# Design review: an antibody Fv against the putative initiator RepB

Target, the putative initiator RepB protein from Neisseriaceae: MEIEKRFTVYEIEQVAQLSSGYAMRLYEFFMQYFDKQTGKGWLEVSLVDLRFRFGLLPNEYARIGNFKTRVIDYSINEINKKTDLTATYEQRKNGRVITGFRFEFTRKQQQ

Starting Fv, with its heavy and light chains each numbered sequentially: VH: QVQLVQSGAEVKKPGASVKVSCKASGYIFISSVMNWMRQAPGQGLEWMGWIIPRYGITKYADKFQGRVTFTLDTSISTAYMELSRLRSDDTAVYYCARAKSPFDYFDYWGQGTLVTVSS VL: DVVMTQSPLSLPVTLGQPASISCRSSQSSHGIPVGNDLHWYLQKPGQSPQLLIYKVSNRASGVPDRFSGSGSGTDFTLKISRVEAEDVGVYYCMQSLILPFTFGQGTKLEIK

Predicted starting complex, target first:
């Protein structure tokens, strides 16, 4: 898929600052749910769907702690440092088993 | 039909600069990402960075930061790579290659440009 | 930087026989997964590299079906079911997940 079919003009400027494909894919995913009028968005996603979105094979980062630290937290830190968004997340659980995540993201204050 | 045609071989002395061109045809130049690689004689491939032609946005591998500059002339669908303060270990074949987006594979490569740095 | 380690580095093969090339991703001597962002290129003698397999297992346009790619975790494999004379060259894997992009050392395939 070519750049202009995947990203708006503004979005590619943000993505180009990232050092990781995980961060790029997460940013792209956030922008599908971003409300330009409010400057905010949220996304609730299952663990399975999120791993698929990142292109992870079943045995890659299979332990949830590694997935959180090396994929999610790394990507959120990159987005928060290098892009126009500030993002956080909460885990979703069934009992003690993590089943998904809820992300919230807002456009940083203009200077 | 996509084609990347690079400028010819160059011989340079240490301390000089070289500018390699890469002329694109067969696709919309500003719709993709142009990557630059090099390959020293008998060695593997090394990524140098990219430029996004639509916006002139560059990313350089840390090893080349401060010595390499990517530029464009979009009116002739041409990308340029300039490497300064050349050393003998910069002797290599330099390639441009297209990707459809950042963090993506390279679907078409230029023919390569040999740069020889000798004293 | 993510290190892509290929094996073998030299691969003499008899025409019509299968060939297999492995590629492993690591950082600081530990395995590091690269997901689907693993690709293979062939550099034929005197030519520039050309895309062979993208995203682990997808053949590029015009690549014969005797070429296949697979992978699990940190380990990836390129297979040629029946080697032909036109398959001679150096095969490189590349990861496109984490900057800088990095290539394996190359595997030189030759006909015995």
């Amino acid at each position: 898929m070519e750049i202009e079919k995947r990203f708006t003009v503004y979005e590619i400027e943000q993505v180009a600052q990232l050092s990781s494909g995980y961060a790029m894919r997460l940013y792209e995913f956030f922008m599908q749910y971003f409300d330009k009028q409010t400057g905010k968005g949220w996304l609730e996603v299952s663990l399975v769907d999120l791993r698929f979105r990142f292109g992870l094979l079943p045995n890659e980062y299979a332990r949830i702690g590694n997935f959180k630290t090396r994929v999610i937290d790394y990507s959120i830190n990159e987005i928060n440092k290098k892009t126009d968004l500030t993002a956080t997340y909460e885990q979703r659980k069934n009992g003690r088993v993590i089943t998904g995540f809820r992300f919230e993201f807002t456009r940083k204050q203009q200077q | 039909q996509v084609q990347l045609v690079q400028s010819g071989a160059e011989v340079k002395k240490p301390g000089a600069s070289v500018k390699v061109s890469c002329k694109a045809s067969g696709y919309i130049f500003i719709s993709s990402v142009m990557n630059w690689m090099r390959q020293a004689p008998g060695q593997g491939l090394e990524w140098m960075g990219w430029i996004i032609p639509r916006y002139g946005i560059t990313k350089y591998a840390d090893k080349f930061q401060g010595r390499v500059t990517f530029t464009l002339d979009t009116s002739i669908s041409t990308a340029y790579m300039e490497l300064s303060r050349l050393r003998s270990d910069d002797t290599a074949v330099y390639y441009c290659a297209r990707a459809k987006s950042p963090f993506d594979y390279f679907d078409y490569w230029g023919q390569g440009t040999l740069v020889t740095v000798s004293s | 930087d993510v290190v892509m380690t290929q094996s073998p580095l030299s691969l003499p093969v008899t025409l019509g026989q299968p060939a297999s090339i492995s590629c492993r991703s690591s950082q600081s001597s530990h395995g590091i997964p690269v997901g689907n962002d693993l690709h293979w290129y062939l550099q034929k003698p005197g030519q520039s590299p050309q895309l062979l397999i993208y995203k682990v297992s997808n053949r590029a346009s015009g690549v014969p079906d005797r070429f296949s790619g697979s992978g699990s975790g940190t380990d990836f494999t390129l297979k040629i079911s029946r080697v032909e004379a036109e398959d001679v060259g150096v095969y490189y894997c590349m990861q496109s997940l984490i900057l800088p992009f990095t290539f394996g050392q190359g595997t030189k395939l030759e006909i015995k």

Every structure and effect described here was computed by a prediction model rather than measured.

## Step 1: light I32→F/L97→W

Light I32 only grazed target Y61, while light L97 lay against target G21 and Y22 and shared a main-chain hydrogen bond with G21. With both made aromatic, predicted affinity decreased sharply, and the starting design remained the incumbent. The variant could not be placed on the target with confidence. Tryptophan may have been too bulky where the two backbones met, but neither mutation was tested alone.

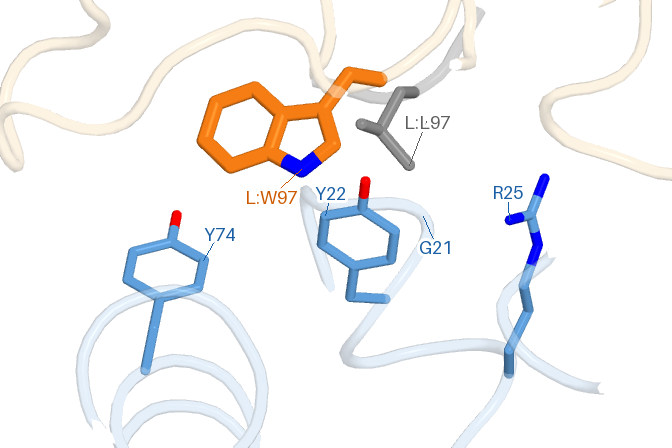
Light L97→W is shown with target G21, Y22, R25 and Y74, with the old side chain in gray, the new one in orange and target residues in blue. Throughout, dashed lines are the polar contacts of just the one model drawn; the text follows the consensus of the predictions, so the two can differ.

## Step 2: light P33→M

Light P33, in CDR-L1, rested against target E60 and Y61. Methionine was predicted to boost binding, and this variant became the incumbent. Light M33 kept the packing with target Y61 and added a backbone hydrogen bond to it. Nearby, light H30 gained contact with target Y74, and light I32 with target Y22 and R70. A close approach of like charges between heavy K59 and target K82 also disappeared. Proline restricts the backbone and lacks an amide hydrogen, so its removal probably let the loop settle more fully onto the target.

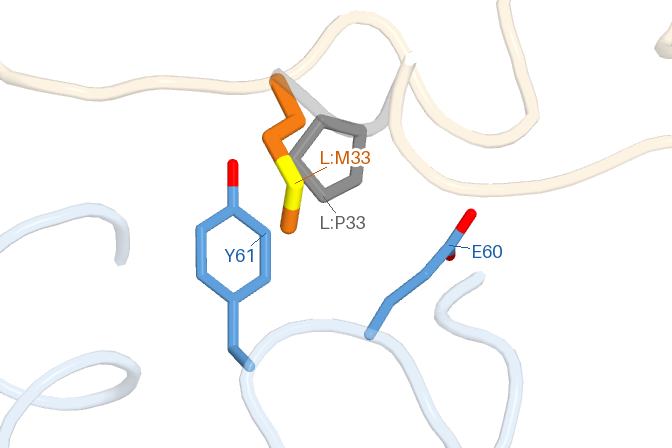
Light P33→M is shown beside target E60 and Y61.

## Step 3: heavy V33→K/P102→Y

Heavy V33, in CDR-H1, made marginal contact with target I3, and heavy P102, in CDR-H3, sat against target I3 and M24. The pair was predicted to diminish binding greatly and was dropped. No reliable pose emerged. A charge and a large ring may have been a poor match for this nonpolar patch, although either could have been responsible.

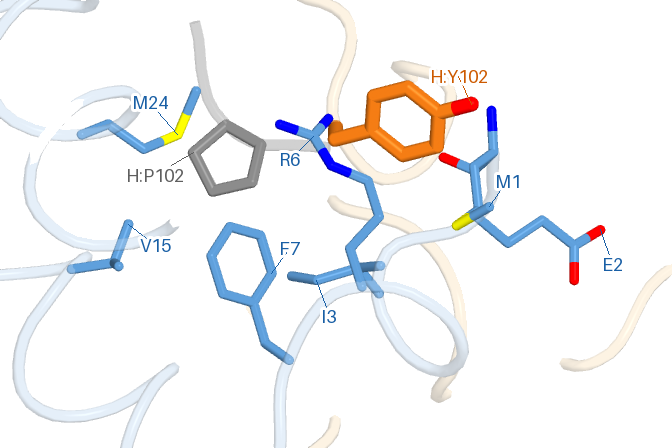
Heavy P102→Y, with the variant laid onto the earlier design's pose, appears among target residues including I3, R6, V15 and M24.

## Step 4: heavy P53→L

Heavy P53, in CDR-H2, had no consistent contact with the target. Leucine left predicted affinity essentially unchanged, so the incumbent stood. The new side chain found no steady partner either, which probably explains the indifference, though neighboring heavy R54 gained packing against target E4.

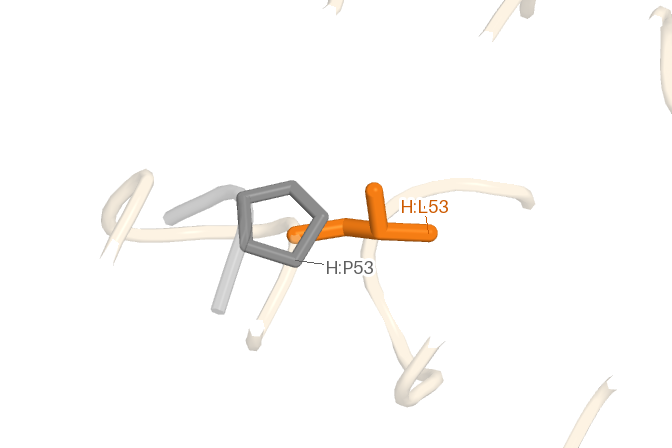
Heavy P53→L is shown with no target residue near enough to draw.

## Step 5: light I32→T

In the incumbent, light I32 nestled against target Y22, R70 and Y74. Predicted affinity decreased with threonine, and isoleucine was retained. Light T32 gave up all three contacts and merely brushed target Y61. Heavy P102 also lost target M24, while heavy K59 gained a hydrogen bond to the backbone of target Q17. The two tyrosine rings and the arginine's aliphatic stem likely suited a hydrophobic partner better than a smaller, polar one.

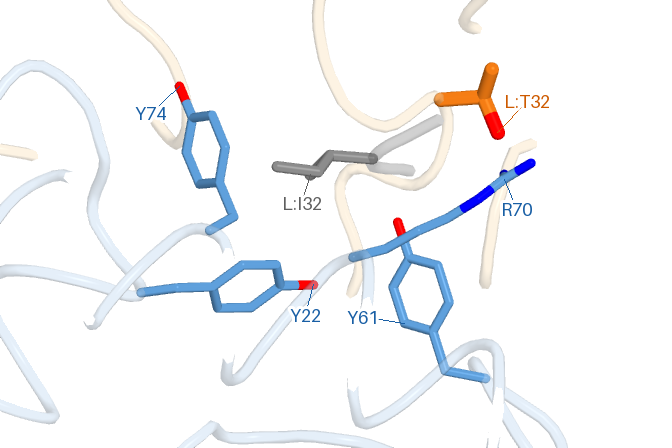
Light I32→T is drawn with target Y22, Y61, R70 and Y74.

## Step 6: heavy Y55→F

Heavy Y55, in CDR-H2, leaned on V9 and I12 of a target helix. Removing its hydroxyl made no appreciable difference to predicted binding, and the mutation was not kept. Phenylalanine touched the same two residues, and heavy S31 picked up contact with target E4. The hydroxyl therefore seemed to contribute little on this nonpolar surface.

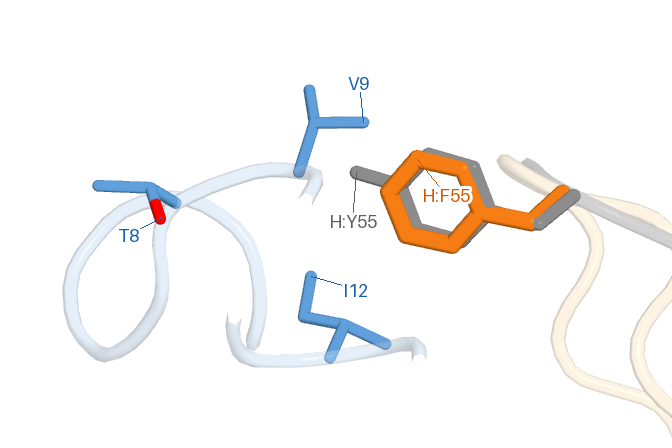
Heavy Y55→F appears next to target T8, V9 and I12.

## Step 7: light Q27→F

Light Q27, in CDR-L1, only just reached target R70. Predicted affinity held about level with phenylalanine, leaving the incumbent in place. The ring made no lasting target contact, although light H30 gained a backbone hydrogen bond to target R70. The position was probably too peripheral for added hydrophobic surface to matter.

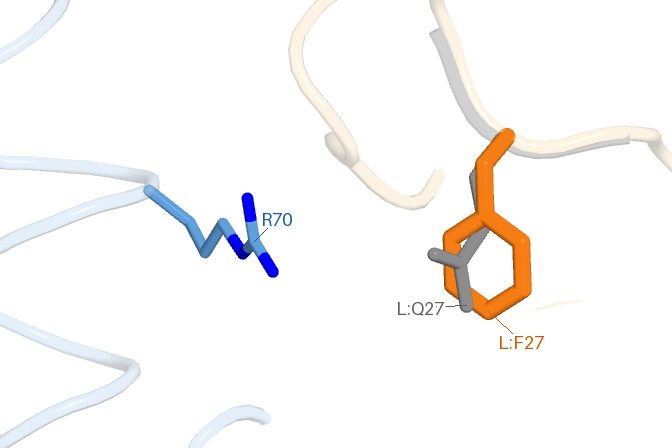
Light Q27→F is shown with target R70.

## Step 8: light M33→K

Light M33 engaged target Y61 through both packing and a backbone hydrogen bond. With lysine, predicted affinity increased, and the variant took over as the incumbent. Light K33 retained the hydrogen bond but not the packing. Light H30 gained a backbone hydrogen bond to target R70, and light N36 gained a hydrogen bond to the backbone of target G55 and contact with target L57. Heavy R54 lost its salt bridge to target E4.

A positive charge may have suited the neighborhood of target E60, but no salt bridge appeared there. A better-seated CDR-L1 was a plausible explanation, since both replacements for the original proline made the same backbone bond and brought new contacts elsewhere in the loop.

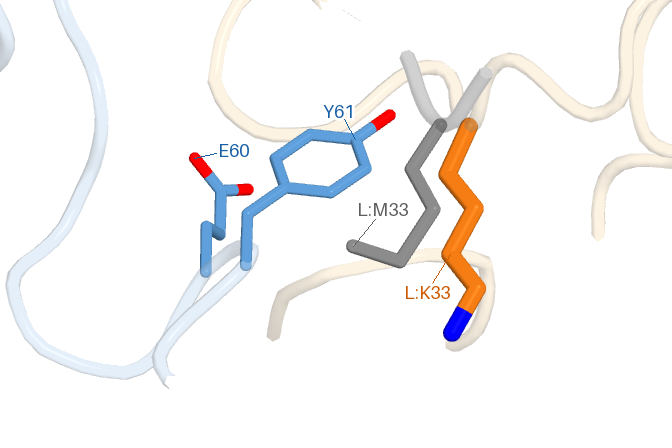
Light M33→K is drawn beside target E60 and Y61.

## Step 9: light L99→I

Light L99, in CDR-L3, touched target S19 and formed a main-chain hydrogen bond with it. The swap was neutral for predicted binding and was not carried forward. Isoleucine preserved both interactions, while light G73, in the framework, lost a backbone hydrogen bond to target E60. A contact made partly through the main chain could presumably accommodate either isomer.

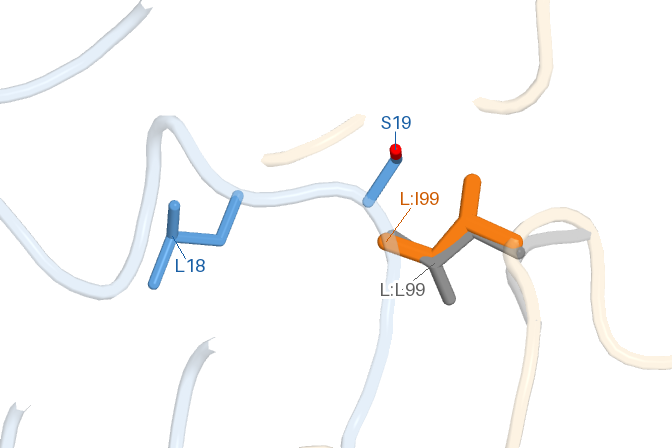
Light L99→I appears with target L18 and S19.

## Step 10: heavy Y55→T/P102→L

Heavy Y55 covered target V9 and I12, and heavy P102 met target I3 and M24. Together, the mutations were predicted to boost binding greatly, and both entered the incumbent. Heavy T55 touched only target I12, whereas heavy L102 kept target I3 and M24 and extended to V15 and A16. Three further contacts formed at the target's N-terminus: heavy I30 with E4, heavy V33 with I3, and heavy K100 with E2.

Leucine plausibly filled a hydrophobic patch that proline had only partly covered and that the tyrosine of step 3 may have crowded. The smaller threonine could also have allowed a closer approach, so the gain could be credited only to the pair.

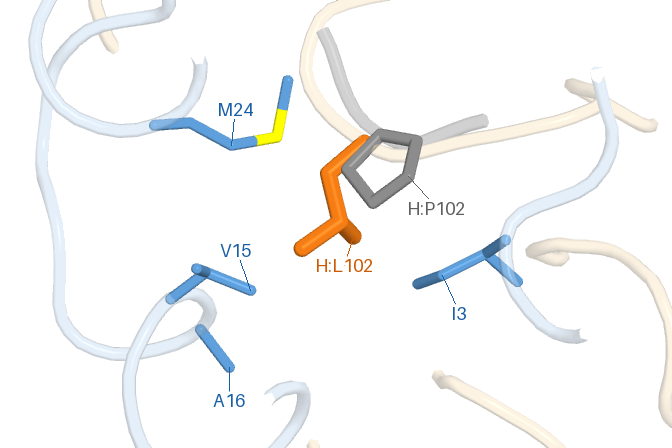
Heavy P102→L is shown among target I3, V15, A16 and M24.

## Step 11: heavy I52→V/I57→P

In CDR-H2, heavy I52 contacted target I3 and I12, and heavy I57 contacted target I12 and E13. Predicted affinity decreased with the double mutation, so both isoleucines stayed. Heavy V52 no longer reached target I3, heavy P57 touched target A16 instead of I12 and E13, and heavy T55 shifted from target I12 to V9. Heavy K59 gained a hydrogen bond to the backbone of target Q17, but light H30 and N36 lost theirs to target R70 and G55. Thinner packing around target I12 was a likely cause, though the effects of shortening one side chain and introducing proline were not separated.

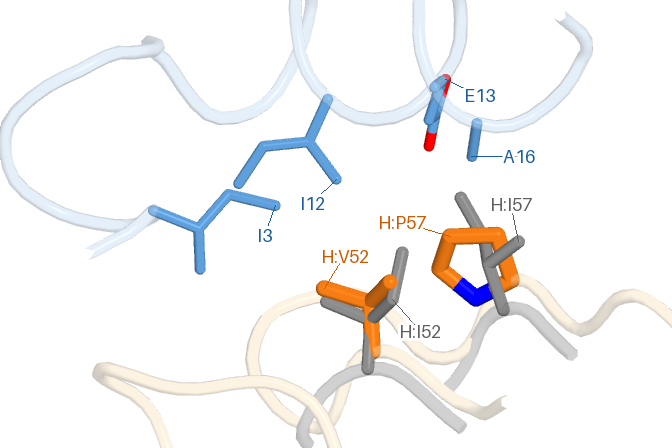
Heavy I52→V/I57→P is drawn with target I3, I12, E13 and A16.

## Step 12: heavy I30→P/V33→A

In CDR-H1, heavy I30 lay against target E4, and heavy V33 against target I3. Predicted binding stayed much the same, and the incumbent was kept. Heavy P30 only skimmed target E4, heavy A33 had no steady contact, and heavy L102 lost target V15 and M24. The contacts did not explain why these losses were tolerated, and the result cautioned against treating every contact gained in step 10 as essential.

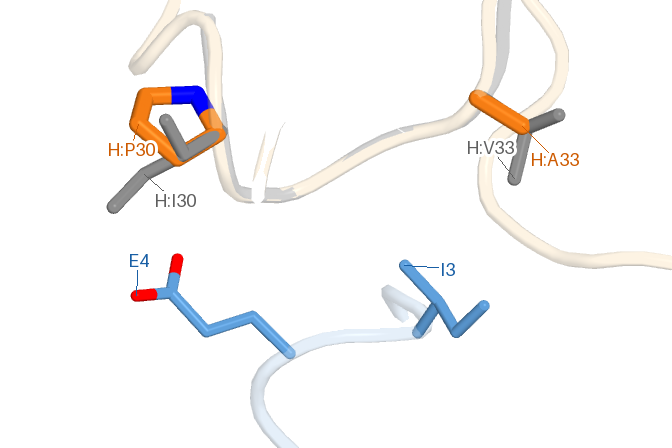
Heavy I30→P/V33→A appears beside target I3 and E4.

## Step 13: light N36→Y

Light N36 held a target loop through a hydrogen bond to the G55 backbone, packing with L57 and a backbone hydrogen bond to E60. Tyrosine was predicted to diminish binding and was not adopted. It retained only the contact with target L57, and light H30 lost its hydrogen bond to target R70. Asparagine's short amide probably fitted a hydrogen-bonding geometry that a long aromatic side chain could not reproduce.

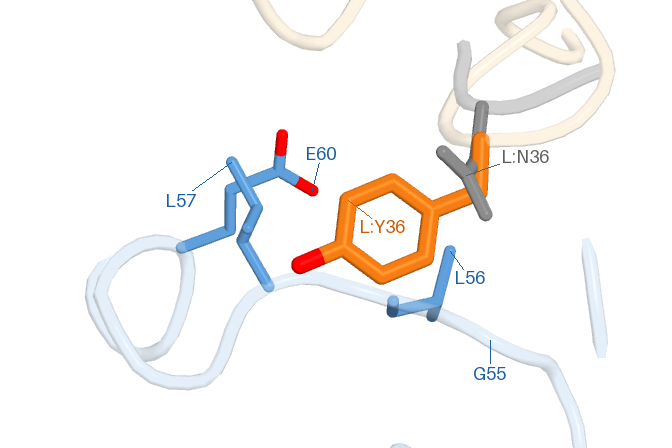
Light N36→Y is shown with target G55, L56, L57 and E60.

## Step 14: light G31→F

Light G31, in CDR-L1, made only glancing contact with target Y61 and R70. Phenylalanine brought a large decrease in predicted affinity, and the incumbent stood. The ring found no stable partner on the target. Light I32 lost target Y22, and light N36 lost its hydrogen bond to target G55 and its contact with L57, although light K33 gained packing with target Y61. Glycine may have permitted a loop shape that positioned its neighbors.

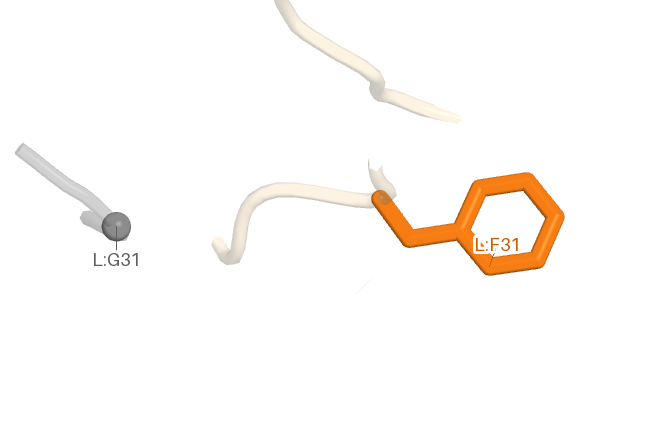
Light G31→F is shown with the old binder laid onto the new pose and no target residue close enough to draw.

## The final design and what the predictions favored

The best design was the incumbent from step 10. It differed from the start by heavy Y55→T/P102→L and light P33→K, and its predicted affinity was far higher, with a confidently modelled interface.

Final Fv: VH: QVQLVQSGAEVKKPGASVKVSCKASGYIFISSVMNWMRQAPGQGLEWMGWIIPRTGITKYADKFQGRVTFTLDTSISTAYMELSRLRSDDTAVYYCARAKSLFDYFDYWGQGTLVTVSS VL: DVVMTQSPLSLPVTLGQPASISCRSSQSSHGIKVGNDLHWYLQKPGQSPQLLIYKVSNRASGVPDRFSGSGSGTDFTLKISRVEAEDVGVYYCMQSLILPFTFGQGTKLEIK

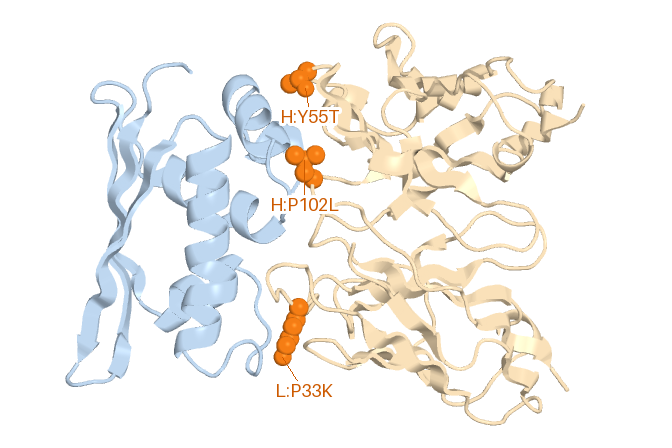
The whole final complex is shown with the target in pale blue, the binder in pale orange and the side chains that differ from the start as orange spheres.

On the heavy chain, the predictions favored aliphatic packing against target I3, I12, V15, A16 and M24. This came from leucine at heavy 102, introduced together with threonine at 55, and from isoleucines at heavy 52 and 57. Heavy 55 did not need an aromatic ring in that combination. Main-chain hydrogen bonds from heavy S31 and K100 to target I3, and the packing of heavy F103 across target S19 to G21 and M24, also carried the modelled interface, though these positions were never mutated.

On the light chain, the predictions favored a CDR-L1 with glycine at 31, hydrophobic isoleucine at 32 against target Y22, R70 and Y74, lysine over methionine over proline at 33, and a hydrogen-bonding asparagine at 36. Light D37 supplied a salt bridge to target R25, and light L97 and L99 paired with the target backbone at G21 and S19.

The predictions disfavored aromatic residues at light 31 or 36 and threonine at light 32. They also argued against three combinations whose members were never tested singly: light I32→F/L97→W, heavy V33→K/P102→Y and heavy I52→V/I57→P.